# A minibinder against the loop and helices of a betaproteobacterial endopeptidase

A phenylalanine sits in a loop of the target, an endopeptidase from Betaproteobacteria, with a leucine and another phenylalanine close by. Beside this hydrophobic loop lies a helical surface that mixes aliphatic and charged side chains. A 93-residue minibinder was modelled across both, meeting them mainly with its second and third helices.

Target sequence: MATDGVQAVFASVHNLPMDPLDTVEIENEAARRADAAALAARTEIDDVKWLMANKRGRRIANRLLQQAGVFRLSFSTNALQMSFNEGNRNSGLRFLAMLTEHCPERYAEMLKEANQ

Starting binder: MSESDRVFEEAERLIEGMDDEDRAQGQQFLELARAFRALARAVKDGELRRAIYRHGAQQMRENREALARNGLLSEAVRKLVEIILRAFERAIQ

This is the structural model for those sequences.
Amino acid sequence: MATDGVQAVFASVHNLPMDPLDTVEIENEAARRADAAALAARTEIDDVKWLMANKRGRRIANRLLQQAGVFRLSFSTNALQMSFNEGNRNSGLRFLAMLTEHCPERYAEMLKEANQ
Amino acid sequence: MSESDRVFEEAERLIEGMDDEDRAQGQQFLELARAFRALARAVKDGELRRAIYRHGAQQMRENREALARNGLLSEAVRKLVEIILRAFERAIQ
């Protein structure tokens, strides 16, 4: 049963089916965001490849990964300490994933150099 | 079936026999070991592959020692890590 106030509110919400022009505007903004994200991701990959292409860059990467403790297993139940450690590790783990996905041989070269 | 496949299958069987706390620890070691093996298999150069396995073995040992220093290393988890370390050390040769 509709009343003047309820019908007006219902019409406002109910009559917001996706207008074809609104759909295009939403899709255009999403496309722009996707394009910007793709460019940023490609730029980040290229920067990481640049860093790993030389021995100094590989030493820097190794130091950052060691400081992040990416291979340290977590057995602690202290929630505050675990939260801080996980945040630091998560940043390092993302960096490690980029190295292993995009520069696996340079990453292995870094490991070899660290053992020399 | 490769020898390392056999070792990882044995490690999974050991984990299935562990209590809940040991199983959680053992699974973390197994996942770390799987990551190093997967990375090593993706690298073509033999010397670089050995470097990955050497680093992986070092990380396994350091985590084992951290557990041991804190009195948290059970015999079941110790055996699991030893099996994995033997496989990595063979791959380093």
């Amino acid at each position: 049963m509709a009343t003047d106030g309820v019908q007006a509110v219902f019409a406002s919400v109910h009559n917001l089916p996706m207008d074809p022009l609104d759909t295009v505007e939403i899709e255009n903004e999403a496309a722009r965001r996707a394009d910007a994200a793709a460019l940023a991701a490609r730029t980040e990959i290229d920067d990481v490849k640049w860093l790993m292409a030389n021995k100094r860059g590989r030493r820097i990467a190794n130091r950052l990964l060691q400081q992040a403790g990416v291979f340290r297993l977590s057995f602690s139940t202290n929630a505050l300490q675990m939260s801080f450690n996980e945040g630091n590790r998560n940043s390092g783990l993302r960096f490690l994933a980029m190295l292993t996905e995009h520069c696996p041989e340079r990453y292995a070269e870094m490991l070899k150099e660290a053992n020399q | 079936m490769s020898e390392s496949d056999r070792v990882f299958e044995e490690a999974e069987r050991l984990i299935e026999g562990m209590d809940d706390e040991d199983r959680a620890q053992g699974q973390q070691f197994l996942e770390l070991a799987r990551a190093f093996r997967a990375l090593a298999r993706a690298v073509k150069d033999g010397e670089l592959r050995r470097a990955i396995y050497r680093h992986g073995a070092q990380q396994m040992r350091e985590n084992r020692e951290a557990l041991a220093r804190n009195g948290l290393l059970s015999e079941a988890v110790r055996k699991l890590v030893e099996i994995i370390l033997r496989a990595f050390e063979r791959a380093i040769q």

All structures and binding changes described here were computed from models of the interface, and none was measured. Each variant was made from the best binder so far, the incumbent, and compared with it. The starting design was the first incumbent.

## The loop and its surroundings

The variant p.Arg69Ala was predicted to match the incumbent, which stayed in place. Neither arginine nor alanine at this position in the binder's third helix made steady contact with the target, so the long, charged side chain appeared dispensable.

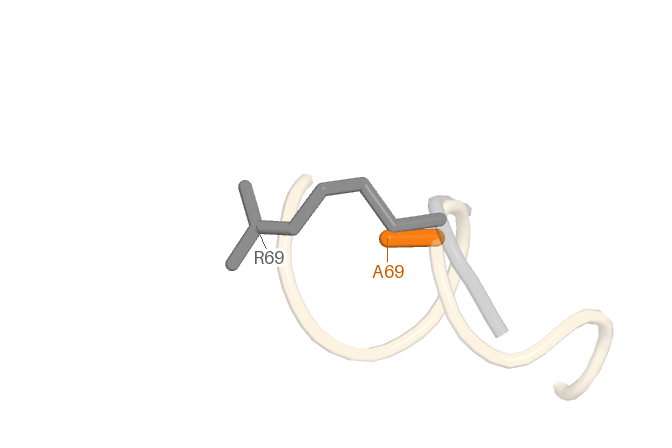
Close-up of p.Arg69Ala, with the old side chain gray and the new one orange; target residues, blue in these views, are too distant to appear here. Each close-up shows one of several predicted models, with close polar atoms joined by dashes; the text counts only contacts that most of the models share.

Taken alone, p.Phe29Val was expected to bind far less tightly than the incumbent. Phe29, in the binder's second helix, had rested against target Leu73, and with valine the model found no reliable placement for the binder. The short, branched side chain probably could not replace the ring's broad hydrophobic surface.

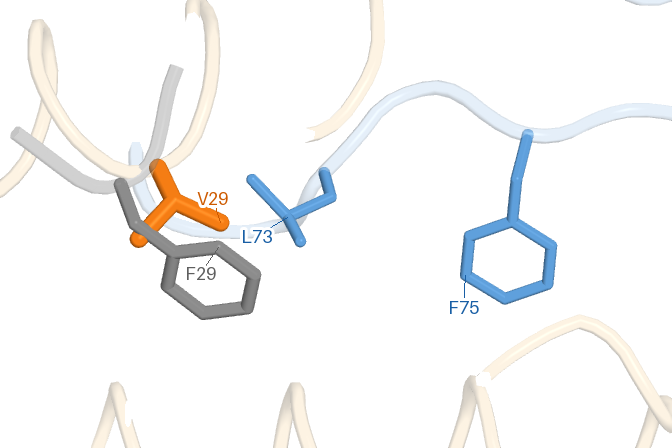
The p.Phe29Val site, with target Leu73 and Phe75.

The double variant p.Phe29Trp with p.Arg54Phe was classed as lowering predicted affinity. Binder Trp29 still lay against target Leu73, while Phe54, in the third helix, packed against target Asn115, which arginine had only grazed. Binder Lys44 gained a backbone hydrogen bond to target Glu105, and binder Asn63 reached target Arg72. These added contacts did not explain the decline, and this variant could not separate the two mutations.

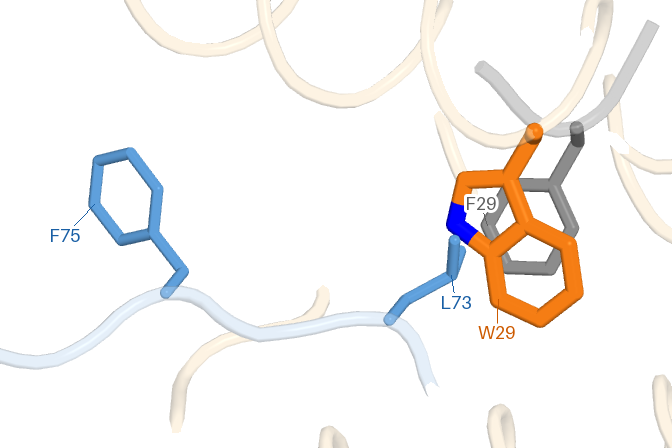
The p.Phe29Trp mutation beside target Leu73 and Phe75.

Under p.Phe36Ile, the modelled interface became much weaker. The ring of Phe36, in the binder's second helix, had met target Phe71, the loop's first phenylalanine. Isoleucine left the complex without a dependable arrangement, suggesting that in this background the smaller side chain gave too little hydrophobic support.

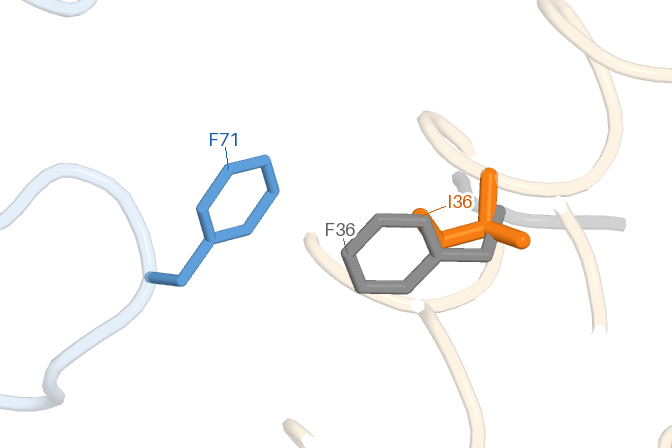
The p.Phe36Ile site next to target Phe71.

## The target's helical face

With p.His55Asp, predicted binding came out far weaker than for the incumbent. His55, in the binder's third helix, had bridged target Phe71 and Leu111, whereas aspartate touched only Leu111. Binder Ala42 gained contact with target Pro104, but binder Glu47 and Leu48 parted from target Lys112 and Glu109, respectively. A carboxylate is costly to strip of water and probably suited these hydrophobic neighbors poorly.

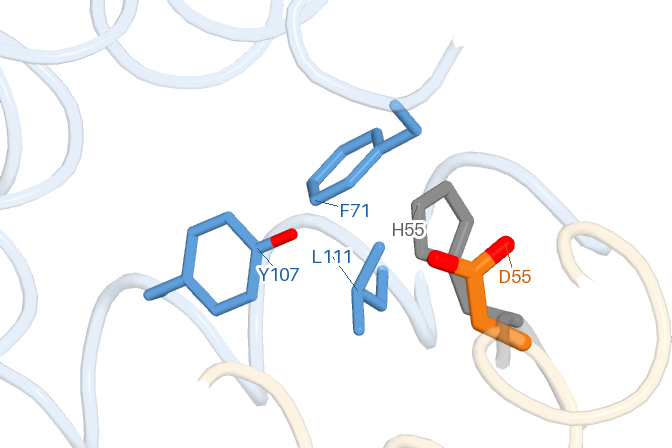
The p.His55Asp site among target Phe71, Tyr107 and Leu111.

The variant p.Val43Thr fell far short of the incumbent in predicted binding. Val43, in the loop between the binder's second and third helices, had sat against target Pro104, and threonine yielded no trustworthy complex. The two side chains are nearly alike in shape, so the likely cause was a hydroxyl replacing a methyl at a nonpolar contact.

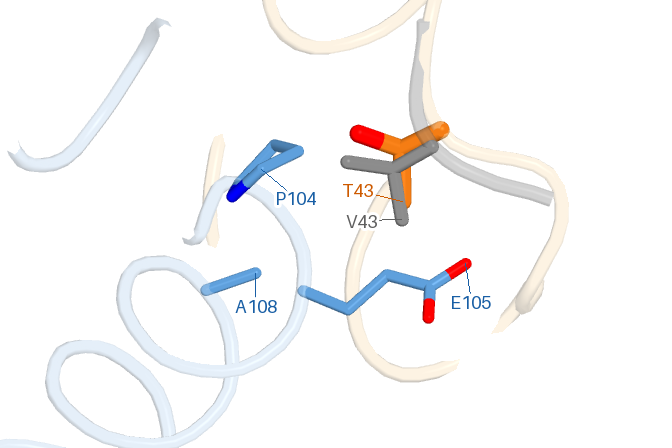
The p.Val43Thr variant laid onto the earlier design's pose, with target Pro104, Glu105 and Ala108.

On its own, p.Gln58Met was expected to bind less tightly than the incumbent. Gln58, in the binder's third helix, had just brushed target Asn115, and methionine found no lasting partner. A polar amide may suit this margin better, though so faint a contact explained little.

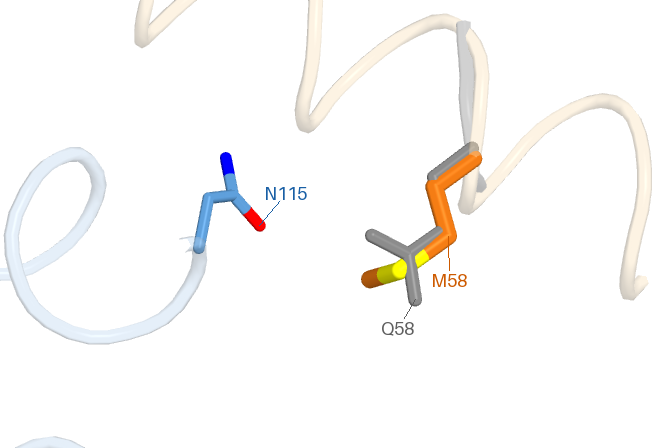
The p.Gln58Met site near target Asn115.

## Around target Phe71 and Leu73

The single mutation p.Phe29Trp was assessed as lowering predicted affinity. Tryptophan kept the contact with target Leu73, but neighboring binder Gln28 lost both its packing on that leucine and its hydrogen bond to the backbone of target Ser74. New contacts from binder Val43, Asn63 and Asn70 to target Ala108, Arg72 and Phe75, respectively, did not compensate. With valine apparently too small and tryptophan perhaps too bulky, phenylalanine seemed the best fit.

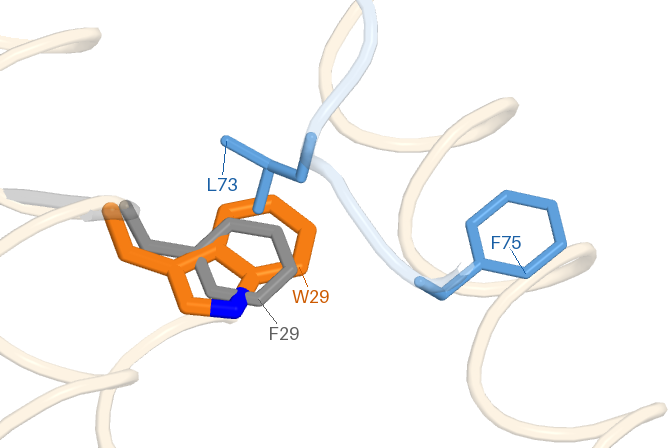
The p.Phe29Trp site, with target Leu73 and Phe75.

Under p.Phe36Tyr, the computed interface became neither appreciably stronger nor weaker, and phenylalanine was retained. Tyrosine only skimmed target Phe71 and Leu111, and binder Leu32 lost its contact with Phe71. The thinner packing did not account for the tie, although a ring of similar size may have preserved the binder's local shape.

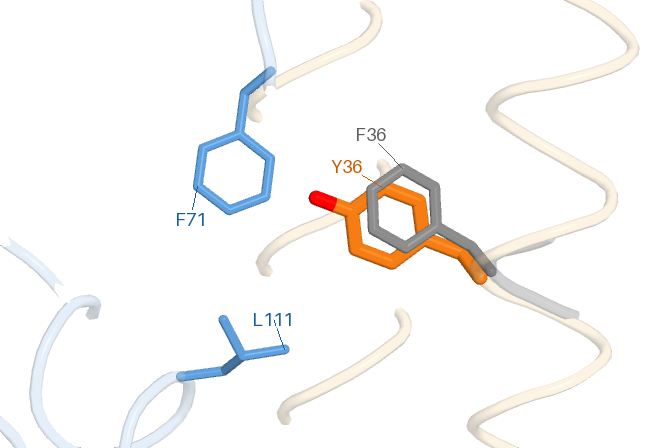
The p.Phe36Tyr site beside target Phe71 and Leu111.

With p.Gln28Ile, modelled binding came out weaker than for the incumbent. Isoleucine, in the binder's second helix, still touched target Leu73 but could not reproduce glutamine's hydrogen bond to the backbone of target Ser74. Binder Leu67 and Asn70 gained contacts with target Leu73 and Phe75, respectively, yet the missing polar link apparently mattered more.

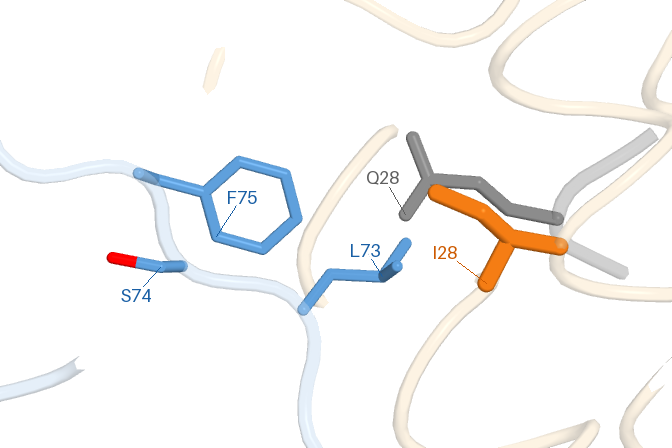
The p.Gln28Ile site along target Leu73, Ser74 and Phe75.

The pair p.Ala35Leu and p.Ile52Val was predicted to outperform the incumbent and replaced it. In the binder's second helix, Leu35 reached target Phe71, where alanine had made no steady contact. In the third, Val52 kept isoleucine's contact with target Ala108, which binder Val43 now also met. Binder Glu47, Leu48 and His55 lost touch with target Lys112, Glu105 and Phe71, respectively. Extra hydrophobic cover for Phe71 was a plausible benefit, but neither mutation was tested separately.

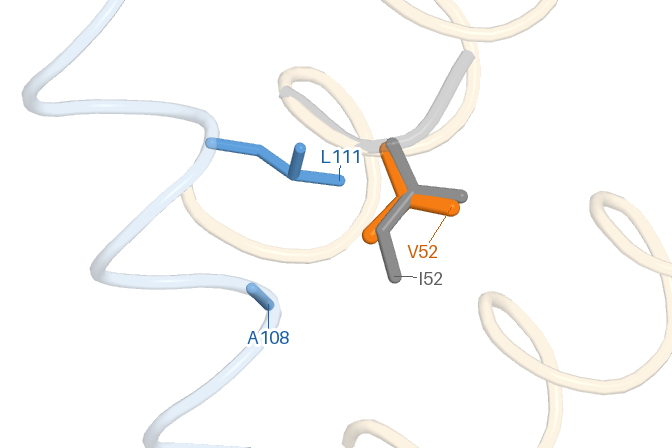
The p.Ile52Val mutation beside target Ala108 and Leu111.

Made in this new background, p.Phe36Ile was expected to bind about as tightly as the incumbent, and was not adopted. Isoleucine now held the contact with target Phe71, while binder Leu35, Leu48 and Val52 gained target Leu96, Glu105 and Leu111, respectively. The mutation that had earlier been so damaging was thus tolerated, perhaps because Leu35 shared the work of covering Phe71.

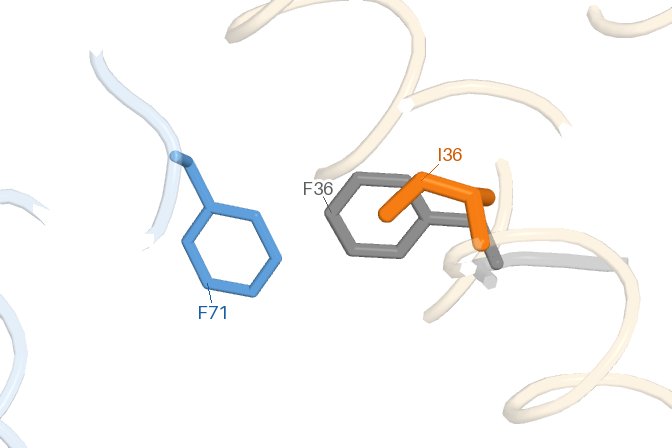
The p.Phe36Ile site with target Phe71.

The variant p.Phe36Trp was classed as sharply lowering predicted affinity. Tryptophan still met target Phe71, and binder Glu47, Val52 and Asn63 gained target Lys112, Leu111 and Arg72, respectively. However, binder Val43 came away from target Pro104. The indole may have exceeded the space that accommodated phenylalanine, tyrosine and, in this background, isoleucine, shifting the binder off that sensitive contact.

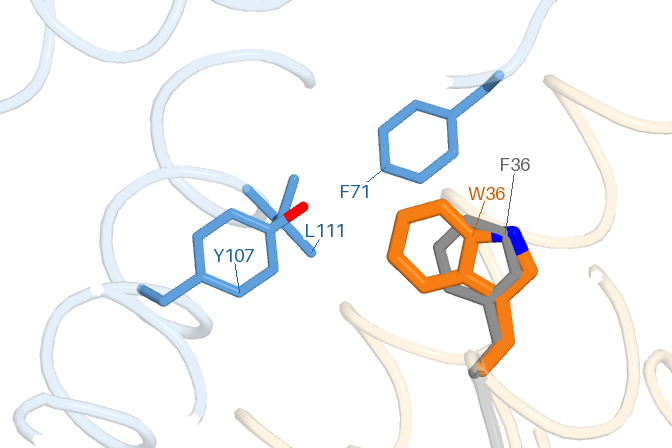
The p.Phe36Trp site among target Phe71, Tyr107 and Leu111.

Under p.Leu32Ile, the modelled interface stayed about as strong, and the incumbent stood. Leu32, in the binder's second helix, had spanned target Phe71 and Leu73, whereas isoleucine touched only Phe71. Binder Leu67 took up contact with target Leu73, which may have offset the loss.

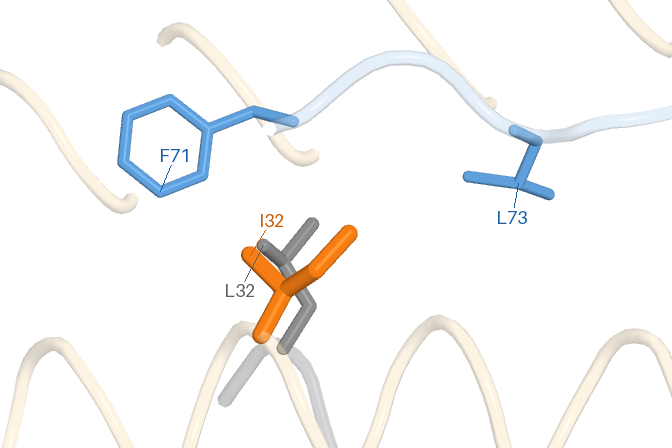
The p.Leu32Ile site with target Phe71 and Leu73.

## Across the helices and the loop's edge

With p.Leu48Met, predicted binding came out far weaker than for the incumbent. Leu48, early in the binder's third helix, had lain against target Ala108, Glu109 and Lys112. Methionine kept Ala108 and Glu109 but lost Lys112, while binder Val52 gained target Leu111. A long, flexible hydrophobic chain may have fitted this charged patch badly, though the contacts hardly explained so large a drop.

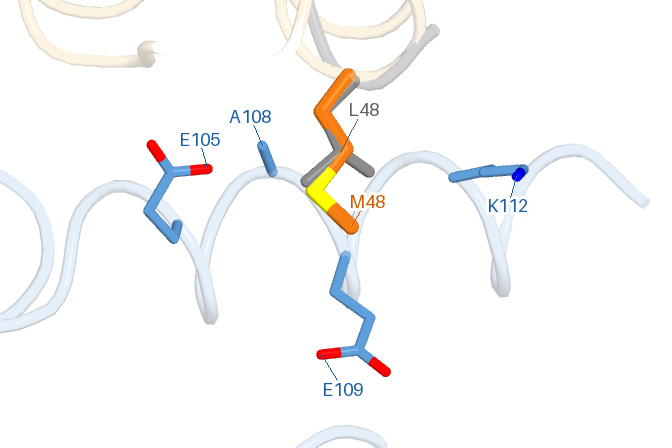
The p.Leu48Met site facing target Glu105, Ala108, Glu109 and Lys112.

The variant p.Gln59His was predicted to underperform the incumbent by a wide margin. Like glutamine, histidine at this position in the binder's third helix packed against target Phe71, and binder Glu47 regained target Lys112. The contacts left the result unexplained; possibly the rigid ring adapted to Phe71 less well than the flexible amide.

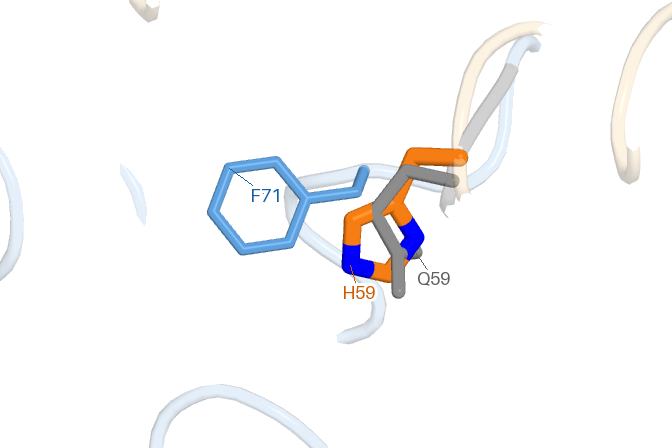
The p.Gln59His site next to target Phe71.

Taken alone, p.Ala42Lys was expected to bind more tightly than the incumbent, and it was carried forward. At the end of the binder's second helix, lysine kept alanine's contact with target Pro104 and added a hydrogen bond to the backbone of target Thr100. Binder Glu47 also met target Lys112 again. Lysine's reach and positive charge probably suited a spot bordered by backbone carbonyls and target Glu101.

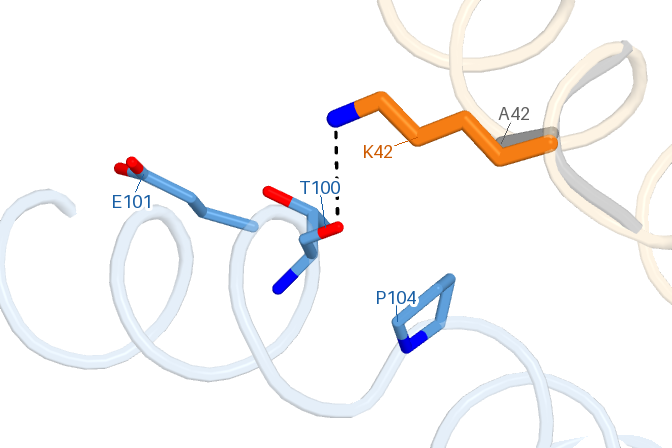
The p.Ala42Lys site near target Thr100, Glu101 and Pro104.

The variant p.Gln28Lys was assessed as preserving predicted affinity, so glutamine stayed. Lysine kept both the packing on target Leu73 and the hydrogen bond to the backbone of target Ser74, and it also touched target Phe75. Set beside the isoleucine variant, this suggested that the position needed a long side chain ending in a hydrogen-bond donor.

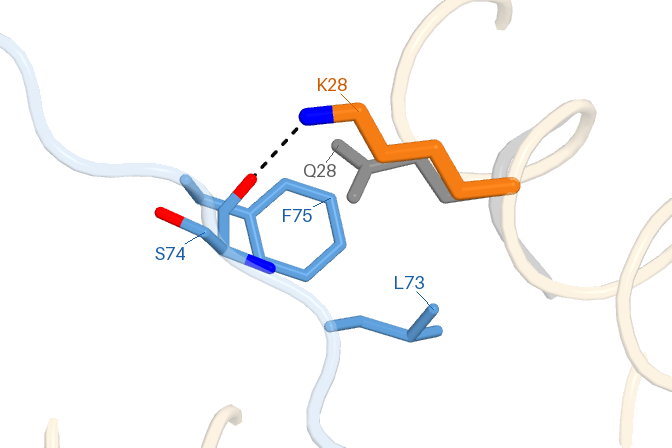
The p.Gln28Lys site along target Leu73, Ser74 and Phe75.

Under p.Leu48Gly, the computed interface became stronger, and this variant took over as incumbent. Glycine gave up leucine's contacts with target Glu109 and Lys112 and scarcely reached Ala108. Elsewhere, binder Leu39 shifted from target Pro104 to Phe71, and binder Val52 gained target Leu111. Binder Lys42 exchanged its hydrogen bond and its Pro104 contact for packing against target Thr100. Removing bulk from the charged patch may have let the hydrophobic surfaces settle together, a reading consistent with methionine's poor showing.

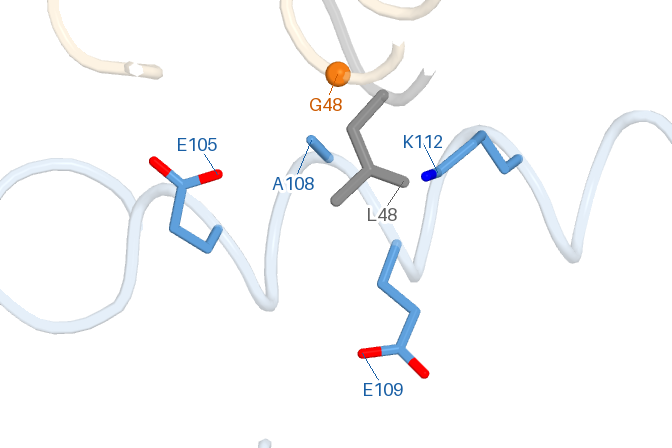
The p.Leu48Gly site opposite target Glu105, Ala108, Glu109 and Lys112.

## The whole interface

The best design combined p.Ala35Leu, p.Ala42Lys, p.Leu48Gly and p.Ile52Val. It was predicted to bind far better than the starting design, and its interface was modelled with confidence.

Final binder: MSESDRVFEEAERLIEGMDDEDRAQGQQFLELARLFRALARKVKDGEGRRAVYRHGAQQMRENREALARNGLLSEAVRKLVEIILRAFERAIQ

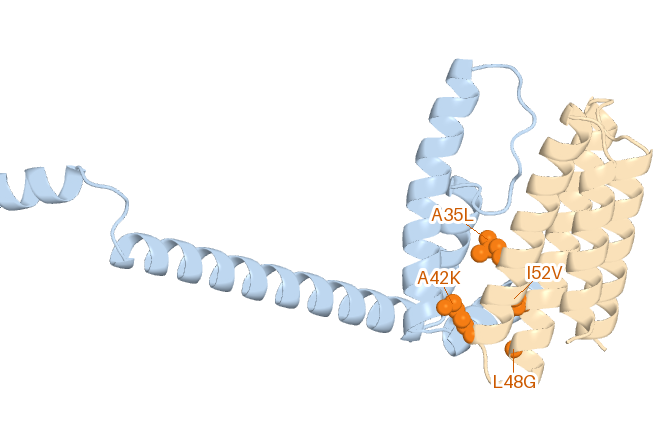
The final complex, with the target pale blue, the binder pale orange and the side chains that differ from the start as orange spheres.

The predictions favored a close, largely hydrophobic enclosure of target Phe71, supplied by binder Leu32, Leu35, Phe36, Leu39, His55 and Gln59. Position 36 accepted phenylalanine or tyrosine, and isoleucine only once Leu35 and Val52 were present. Further along the target's loop, the models preferred phenylalanine at binder position 29 against Leu73, and glutamine or lysine at 28 to bond with the backbone of Ser74. Binder Asn63 also hydrogen-bonded to the loop's backbone, and Leu67 met target Phe75, though neither was varied.

On the helical face, the predictions favored nonpolar Val43 against target Pro104 and Ala108, glycine at binder position 48, and lysine at 42, which in the final model formed a salt bridge with target Glu101. Binder Asp45 lay close to the like charge of target Glu105, an untested possible liability.

The models argued against tryptophan at binder positions 29 and 36, valine at 29, isoleucine at 28, threonine at 43, methionine at 48 or 58, aspartate at 55 and histidine at 59. Throughout, they appeared to favor side chains of the right size and polarity over those that simply added contacts.